Researcher: The target is a DUF2007 domain-containing protein from Bacillota: MRKLQTQDIFNTFRIIKKANLKEEIKPIIKMAGSGELNIEDVGIEGILGVIEIMTESKAEQAIYEVLSGPFEMDPAKIRHMDLIELAANLETLSKENDLKRFFTLLAGLLSKK

The starting nanobody, numbered sequentially along its chain, is: QVQLQESGGGLVQPGGSLRLSCAASGRIDDYNLASWFRQAPGKEREFVAVAFKAKGLTFYADSVQGRFTVSRDDAKNTVYLQMNSLKPEDTAVYYCAIDNFSGSGGSSRYWGQGTQVTVSS

Here is the predicted structure of the unmutated complex.
Amino acid sequence: MRKLQTQDIFNTFRIIKKANLKEEIKPIIKMAGSGELNIEDVGIEGILGVIEIMTESKAEQAIYEVLSGPFEMDPAKIRHMDLIELAANLETLSKENDLKRFFTLLAGLLSKK
Amino acid sequence: QVQLQESGGGLVQPGGSLRLSCAASGRIDDYNLASWFRQAPGKEREFVAVAFKAKGLTFYADSVQGRFTVSRDDAKNTVYLQMNSLKPEDTAVYYCAIDNFSGSGGSSRYWGQGTQVTVSS
């Protein structure tokens, strides 16, 4: 696992656009950037749950592709990761990075055409 | 096992308001997400609104943002959807759901039976 880099912001933006999830994801990203939506309040499971609900289960592949960068593993391996392991890896990513800043920058990209 | 029953649907004119309720047979405070979906005839069921247990956080579909308000009253084991400025496009059967997305054994979801909302022009 590696820390988030500038390329991860642009890769995430590109993946969201390719999946046609911009409108579904944008409110979630904006609230994550503002800090109103955060792991301490709702847990990793709450974040994954709201994404699942709002995208009507259409975000799964995009999530694996986004995580493949910082996790340094193929999306297919992430797909087969058990839920406890996935949650632990996401917790580590959250603790090692400034996610609020990452999502603020991503929200800026998603607000443009 | 939790059973959900929606109520408050009916016929309303465009621009009118309705308040839907979703009564649970058990405690809903173990469920971190409460949501509303709707299905119009001949269409796939679509997301409407979701409320977190935590912090009163809510999210809405673009088509209802600013007109609908989702809430939950965990003490009364009830989920609400306040629908204002109703349009003919809001005509559908409305379903509530509660979810416990958990890392310790998977997730569980329970659905209500549905309530019809008809907005006639």

Where do they meet?

Modeller: On a mostly helical target surface, where hydrophobic Ile28, Val50 and Ile53 lie near acidic Asp41 and Glu52. All structures and changes in binding are computed, with no measurement to confirm them. Replacements are always in the nanobody, and the residues they touch are the target's.

Researcher: The first step takes CDR2 leucine 57 to tyrosine and CDR3 aspartate 99 to glutamine. Leu57 contacts Glu36 and Leu37; Asp99 grazes Ile53.

Modeller: The pair is predicted to improve binding and becomes the current lead. Tyr57 lies against Leu37 and Val42 and hydrogen-bonds to Asp41, while Gln99 bonds to Glu52. Both plausibly help, and an acid is removed near Glu52.

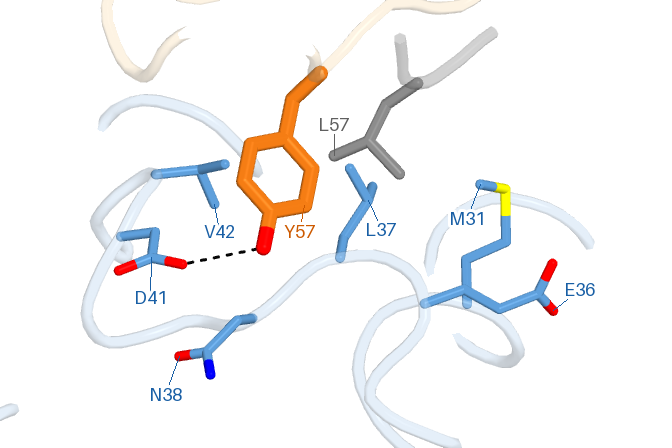
Leucine 57 to tyrosine near Leu37, Asp41 and Val42, with the old side chain gray, the new orange and target residues blue. Dashes in these pictures mark polar contacts in a single prediction; the text follows the consensus of the predictions, so the two can differ.

Researcher: What about tyrosine 57 to lysine with CDR3 serine 104 to methionine and arginine 109 to histidine? Besides Tyr57's contacts, Ser104 has a backbone bond to Tyr64 and Arg109 brushes Ile53.

Modeller: That ranks far lower. No reliable pose emerges, leaving the cause unclear.

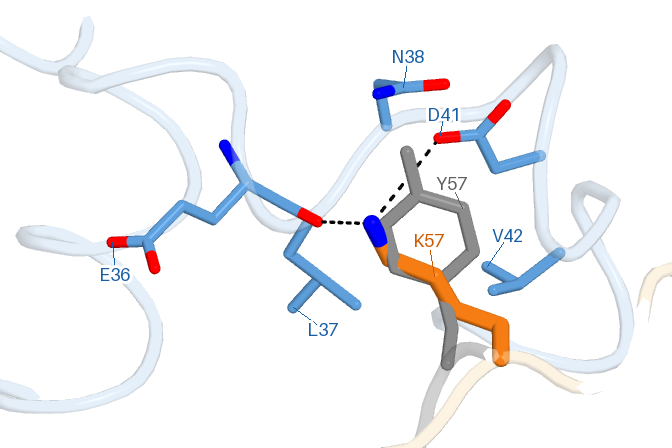
Tyrosine 57 to lysine near Leu37 and Asp41.

Researcher: And CDR2 alanine 54 to proline with CDR3 phenylalanine 101 to tyrosine? Ala54 touches Asp41 and Val42; Phe101 reaches Leu48, Ile63, Leu86 and Leu90.

Modeller: The calculation disfavors them. Pro54 only skims Asp41, and Tyr101 leaves the hydrophobic cluster, which may not accommodate a hydroxyl.

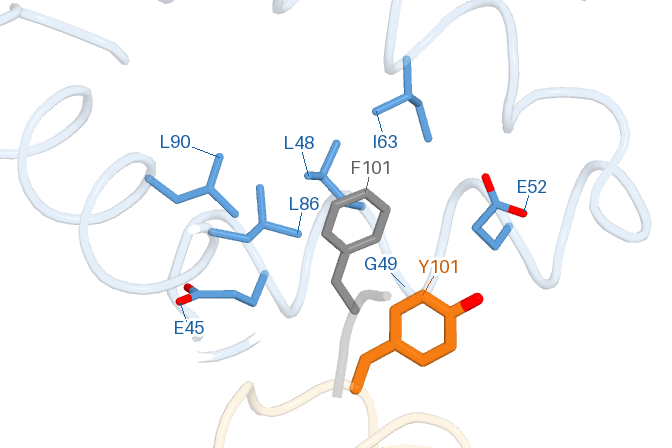
Phenylalanine 101 to tyrosine near Leu48, Ile63 and Leu86.

Researcher: In CDR3, take glutamine 99 to valine, serine 102 to arginine and glycine 105 to leucine. Gln99 and Gly105's backbone bond to Glu52, which Ser102 grazes.

Modeller: These are expected to reduce affinity. Leu105 reaches Leu48 and Ile63, but Arg102 finds no stable partner, and lost bonds to Glu52 probably outweigh the new packing.

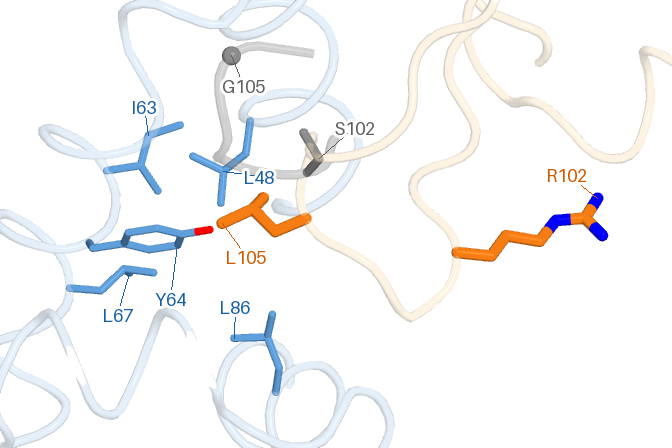
Glycine 105 to leucine and serine 102 to arginine near Leu48 and Ile63, with the old binder overlaid on the new pose.

Researcher: Suppose we take glutamine 99 to asparagine and CDR3 glycine 103 to arginine, whose glycine backbone currently bonds to Tyr64?

Modeller: The design is predicted to bind worse. Asn99 keeps Ile53 but seems too short for Glu52, and Arg103 makes no lasting contact.

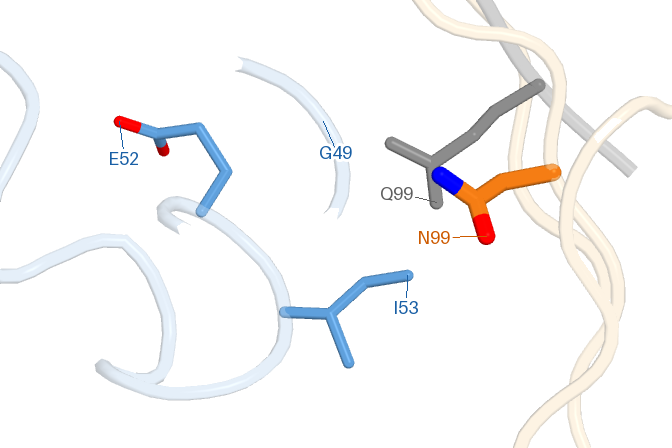
Glutamine 99 to asparagine near Glu52 and Ile53.

Researcher: How about alanine 54 to proline, tyrosine 57 to alanine and glycine 103 to leucine? The first two contact Asp41 and Val42, the third Tyr64.

Modeller: They are strongly disfavored by the calculation. Without a dependable pose, no single replacement can be blamed.

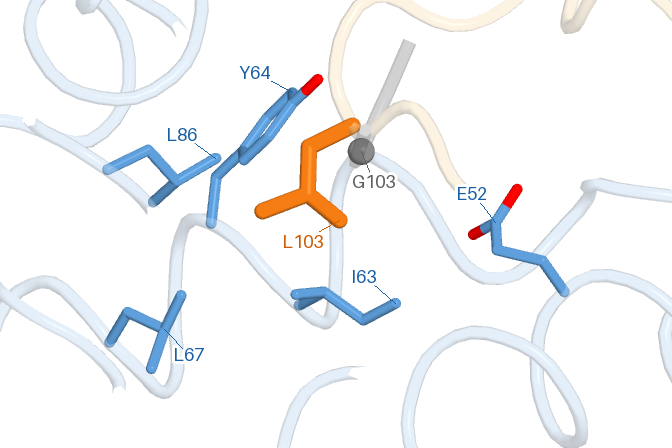
Glycine 103 to leucine near Ile63 and Tyr64.

Researcher: In CDR1, asparagine 32 to serine and leucine 33 to aspartate? Asn32 bonds to Val42's backbone; Leu33 covers Gly49, Val50 and Ile53.

Modeller: Predicted binding is greatly impaired. Ser32 loses the bond and Asp33 merely brushes Gly46. A charge probably suits that nonpolar patch poorly.

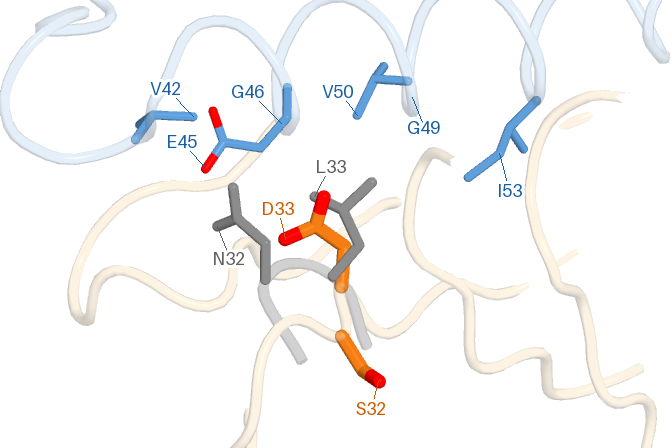
Leucine 33 to aspartate and asparagine 32 to serine near Val42, Val50 and Ile53.

Researcher: Now phenylalanine 101 to asparagine, serine 102 to threonine and glycine 103 to serine. These respectively fill the Leu48 cluster, graze Glu52 and bond to Tyr64.

Modeller: This ranks higher and becomes the current lead. Asn101 rests against Glu45 and Gly46, Thr102 touches lightly, and Ser103 has no persistent partner. The nanobody's Phe52 gains Ile28, but the contacts don't clearly explain the result.

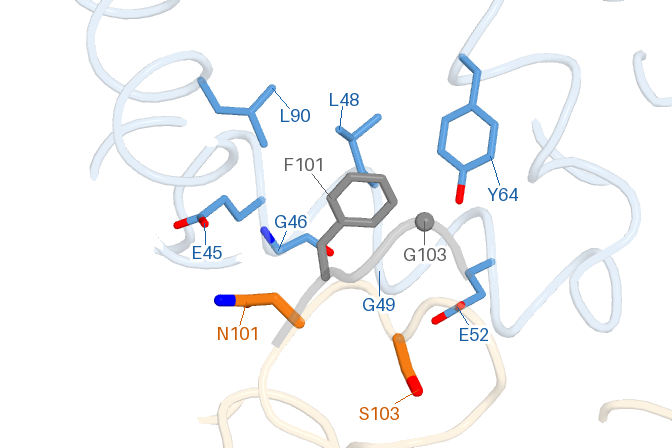
Phenylalanine 101 to asparagine and glycine 103 to serine near Glu45, Gly46 and Tyr64.

Researcher: In CDR2, alanine 54 to isoleucine and phenylalanine 59 to isoleucine? Ala54 touches Asp41; Phe59 spans Pro27, Ile28, Met31, Leu37, Val50 and Met54.

Modeller: Affinity is expected to fall. Ile54 adds no partner, and Ile59 retains only Ile28, Met31 and Met54, suggesting this broad patch prefers a ring.

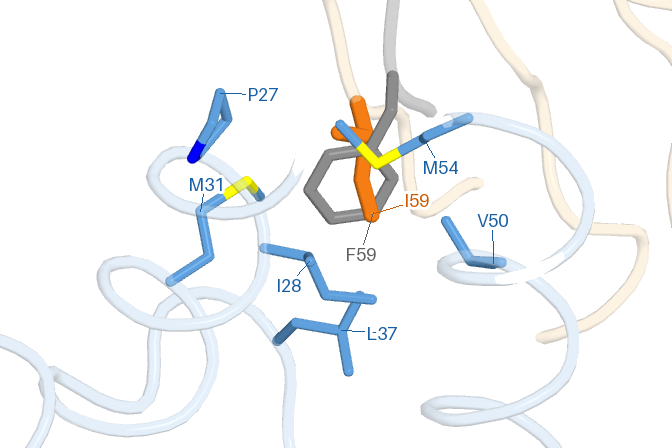
Phenylalanine 59 to isoleucine near Ile28, Met31 and Met54.

Researcher: What of leucine 33 to tyrosine with phenylalanine 59 to proline? Both sit on the hydrophobic surface around the target's Val50.

Modeller: That is predicted to bind far worse. The pose shifts, Tyr33 loses Gly49, and Pro59 keeps only Met31. Lost hydrophobic coverage is a likely cause.

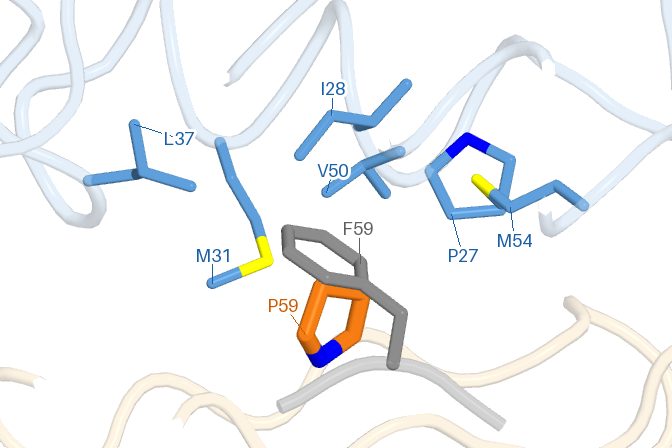
Phenylalanine 59 to proline near Ile28, Met31 and Val50.

Researcher: And threonine 102 to leucine alone? Thr102 lightly touches Glu45, Gly49 and Glu52.

Modeller: It is expected to enhance affinity, giving a new current lead. Leu102 nestles against Leu48, Gly49 and Glu52, while Ser103 and Gly105 gain bonds to Glu52. The larger hydrophobic side chain probably seats the loop.

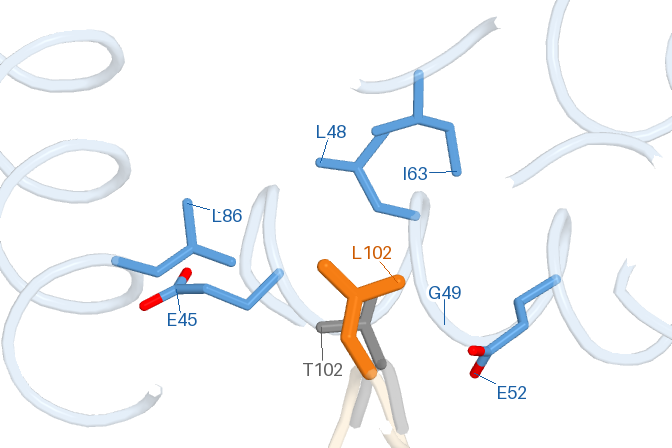
Threonine 102 to leucine near Leu48, Gly49 and Glu52.

Researcher: Glycine 105 to alanine, where the backbone bonds to Glu52?

Modeller: It ranks about level, so the current lead stays. Ala105 and Ser104 bond to Glu60 while Ser103 releases Glu52, apparently an even trade.

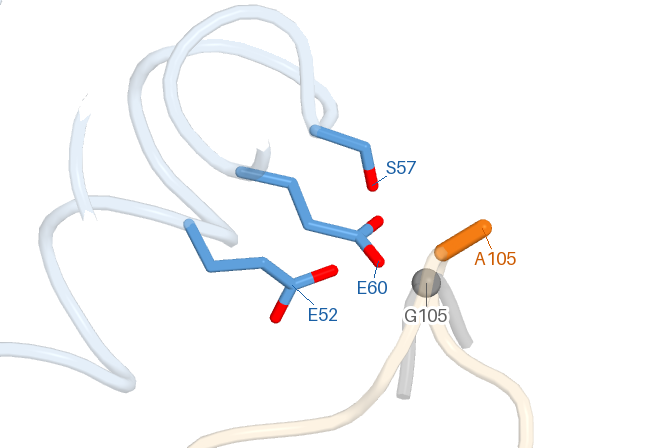
Glycine 105 to alanine near Glu52 and Glu60.

Researcher: Serine 104 to glycine? The serine just brushes Glu52 and Glu60.

Modeller: Predicted binding is essentially unchanged, and Ser104 stays. Gly104 skims Glu52, which gains a salt bridge from Arg109. The serine side chain seems to contribute little.

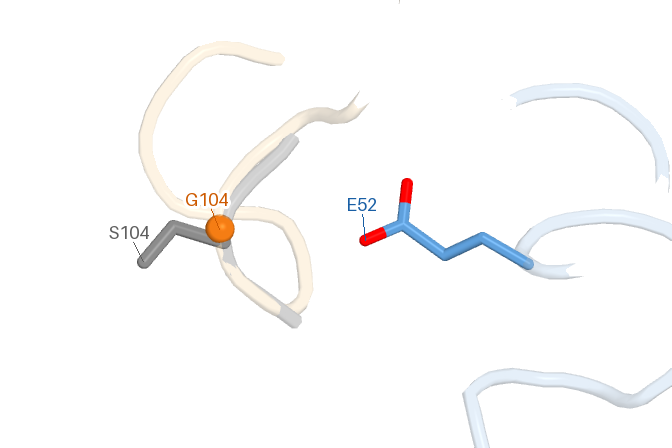
Serine 104 to glycine near Glu52.

Researcher: Consider CDR2 lysine 55 to arginine, tyrosine 57 to arginine and asparagine 101 to phenylalanine. Lys55 salt-bridges Asp41, Tyr57 bonds to Asp41 and Asn38's backbone, and Asn101 bonds to Gly46's backbone.

Modeller: The calculation strongly disfavors this. Arg57 takes over the salt bridge but loses Leu37 and Asn38, Arg55 disengages, and Phe101 lacks the Gly46 bond. Charge pairing apparently cannot offset those losses.

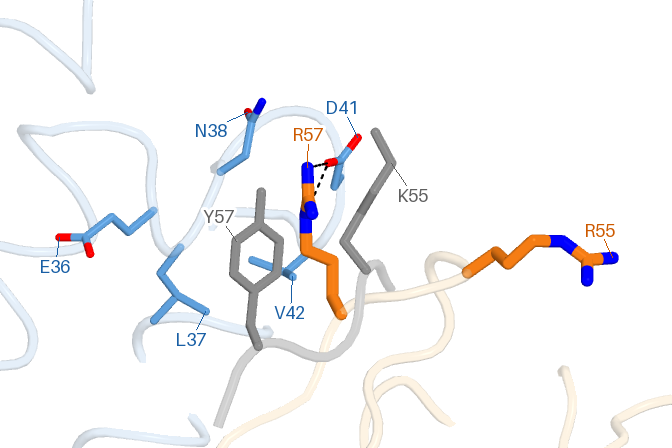
Tyrosine 57 to arginine and lysine 55 to arginine near Leu37, Asn38 and Asp41.

Researcher: Then leucine 33 to isoleucine, alanine 54 to serine and tyrosine 57 to phenylalanine? Leu33 covers Ile53's patch; the others contact Asp41.

Modeller: They rank much lower. Ile33 keeps the same partners and Ser54 bonds to Asp41's backbone, but Phe57 retreats to Glu36 and Leu37. The missing hydroxyl is a suspect, though untested alone.

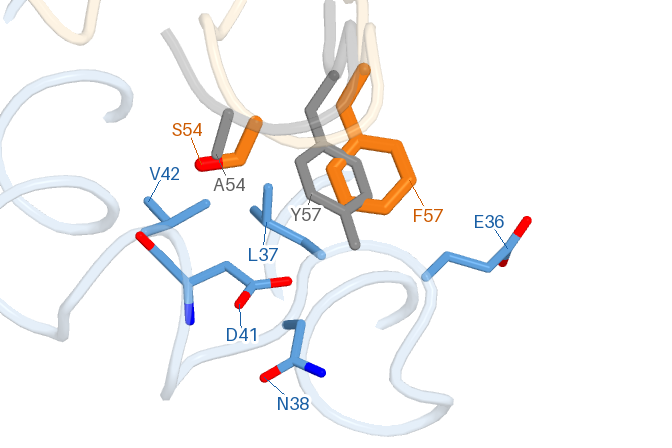
Tyrosine 57 to phenylalanine and alanine 54 to serine near Leu37 and Asp41.

Researcher: CDR2 phenylalanine 52 to glycine? Its ring touches Ile28, Leu37, Val42, Gly46, Ile47 and Val50.

Modeller: That is predicted to impair binding. Gly52 holds none of them, and Tyr57, now reaching Gly46 and Val50, seems to fill the gap only partly.

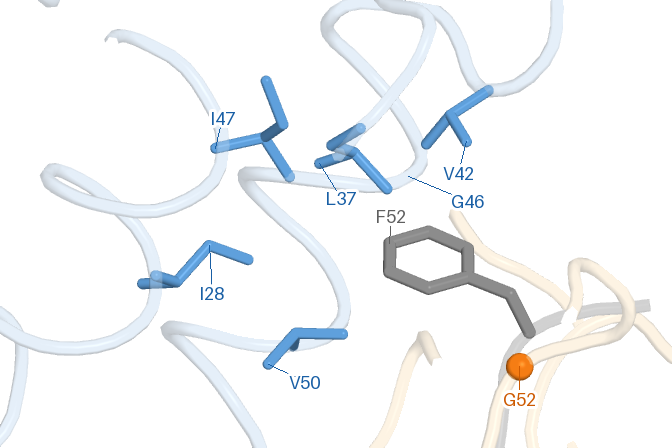
Phenylalanine 52 to glycine near Leu37, Val42 and Ile47.

Researcher: Glutamine 99 to arginine? It currently bonds to Glu52 and leans on Ile53.

Modeller: A large drop in affinity is expected. Arg99 salt-bridges Glu52 but leaves Ile53, and Phe52 loses Ile28 and Ile47. The longer side chain may disturb the hydrophobic fit.

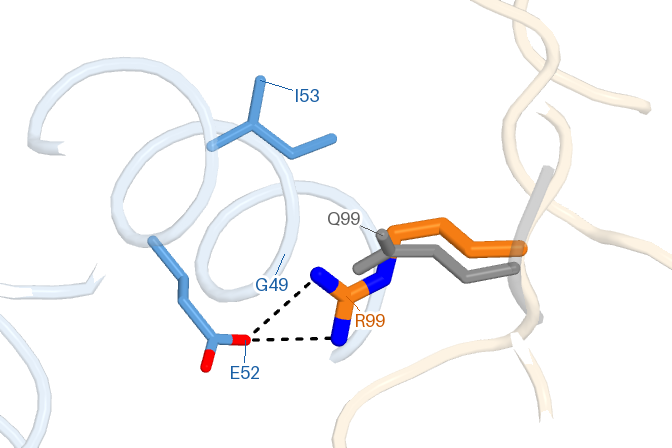
Glutamine 99 to arginine near Glu52 and Ile53.

Researcher: Asparagine 32 to tryptophan, at the bond to Val42's backbone?

Modeller: It is predicted to bind much worse. Trp32 keeps the bond and presses on Val42, but Phe52 loses Ile28 and Ile47, and Gln99 loses Glu52. Its bulk probably displaces the nanobody.

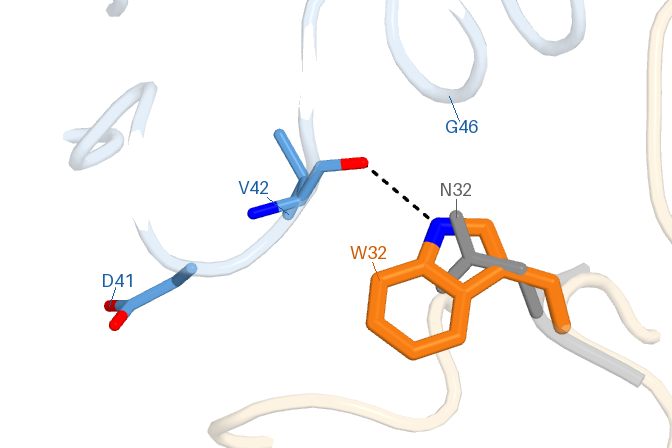
Asparagine 32 to tryptophan near Asp41 and Val42.

Researcher: Which design is best overall?

Modeller: The one carrying Tyr57, Gln99, Asn101, Leu102 and Ser103, which ranks far above the start and has a confidently predicted interface: QVQLQESGGGLVQPGGSLRLSCAASGRIDDYNLASWFRQAPGKEREFVAVAFKAKGYTFYADSVQGRFTVSRDDAKNTVYLQMNSLKPEDTAVYYCAIQNNLSSGGSSRYWGQGTQVTVSS

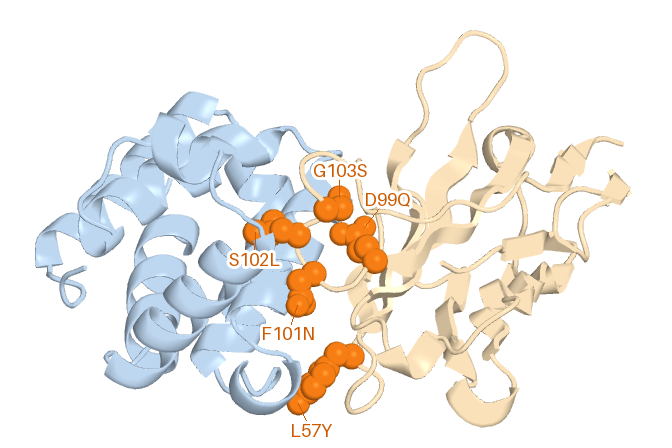
The final complex, with the target pale blue, the binder pale orange and side chains differing from the start as orange spheres.

Researcher: What does this target want from a binder?

Modeller: The predictions favor hydrophobic coverage ringed by hydrogen bonds. Aromatic Phe52 and Phe59 cover the patch around the target's Ile28 and Val50, while Leu33 and framework Phe37 and Phe47 cover Ile53. Leu102 adds packing at Leu48. At the edges, Tyr57 and Lys55 engage Asp41, Gln99 and Ser103 engage Glu52, and compact Asn32 and Asn101 bond to the target's backbone. Positions 104 and 105 tolerate the small replacements tried.

Single replacements argue against removing the ring at 52, adding bulk at 32, or placing arginine at 99 despite its salt bridge. Less certainly, since they come in combinations, the predictions also disfavor charge at 33, proline at 54, and giving up Tyr57 or Phe59.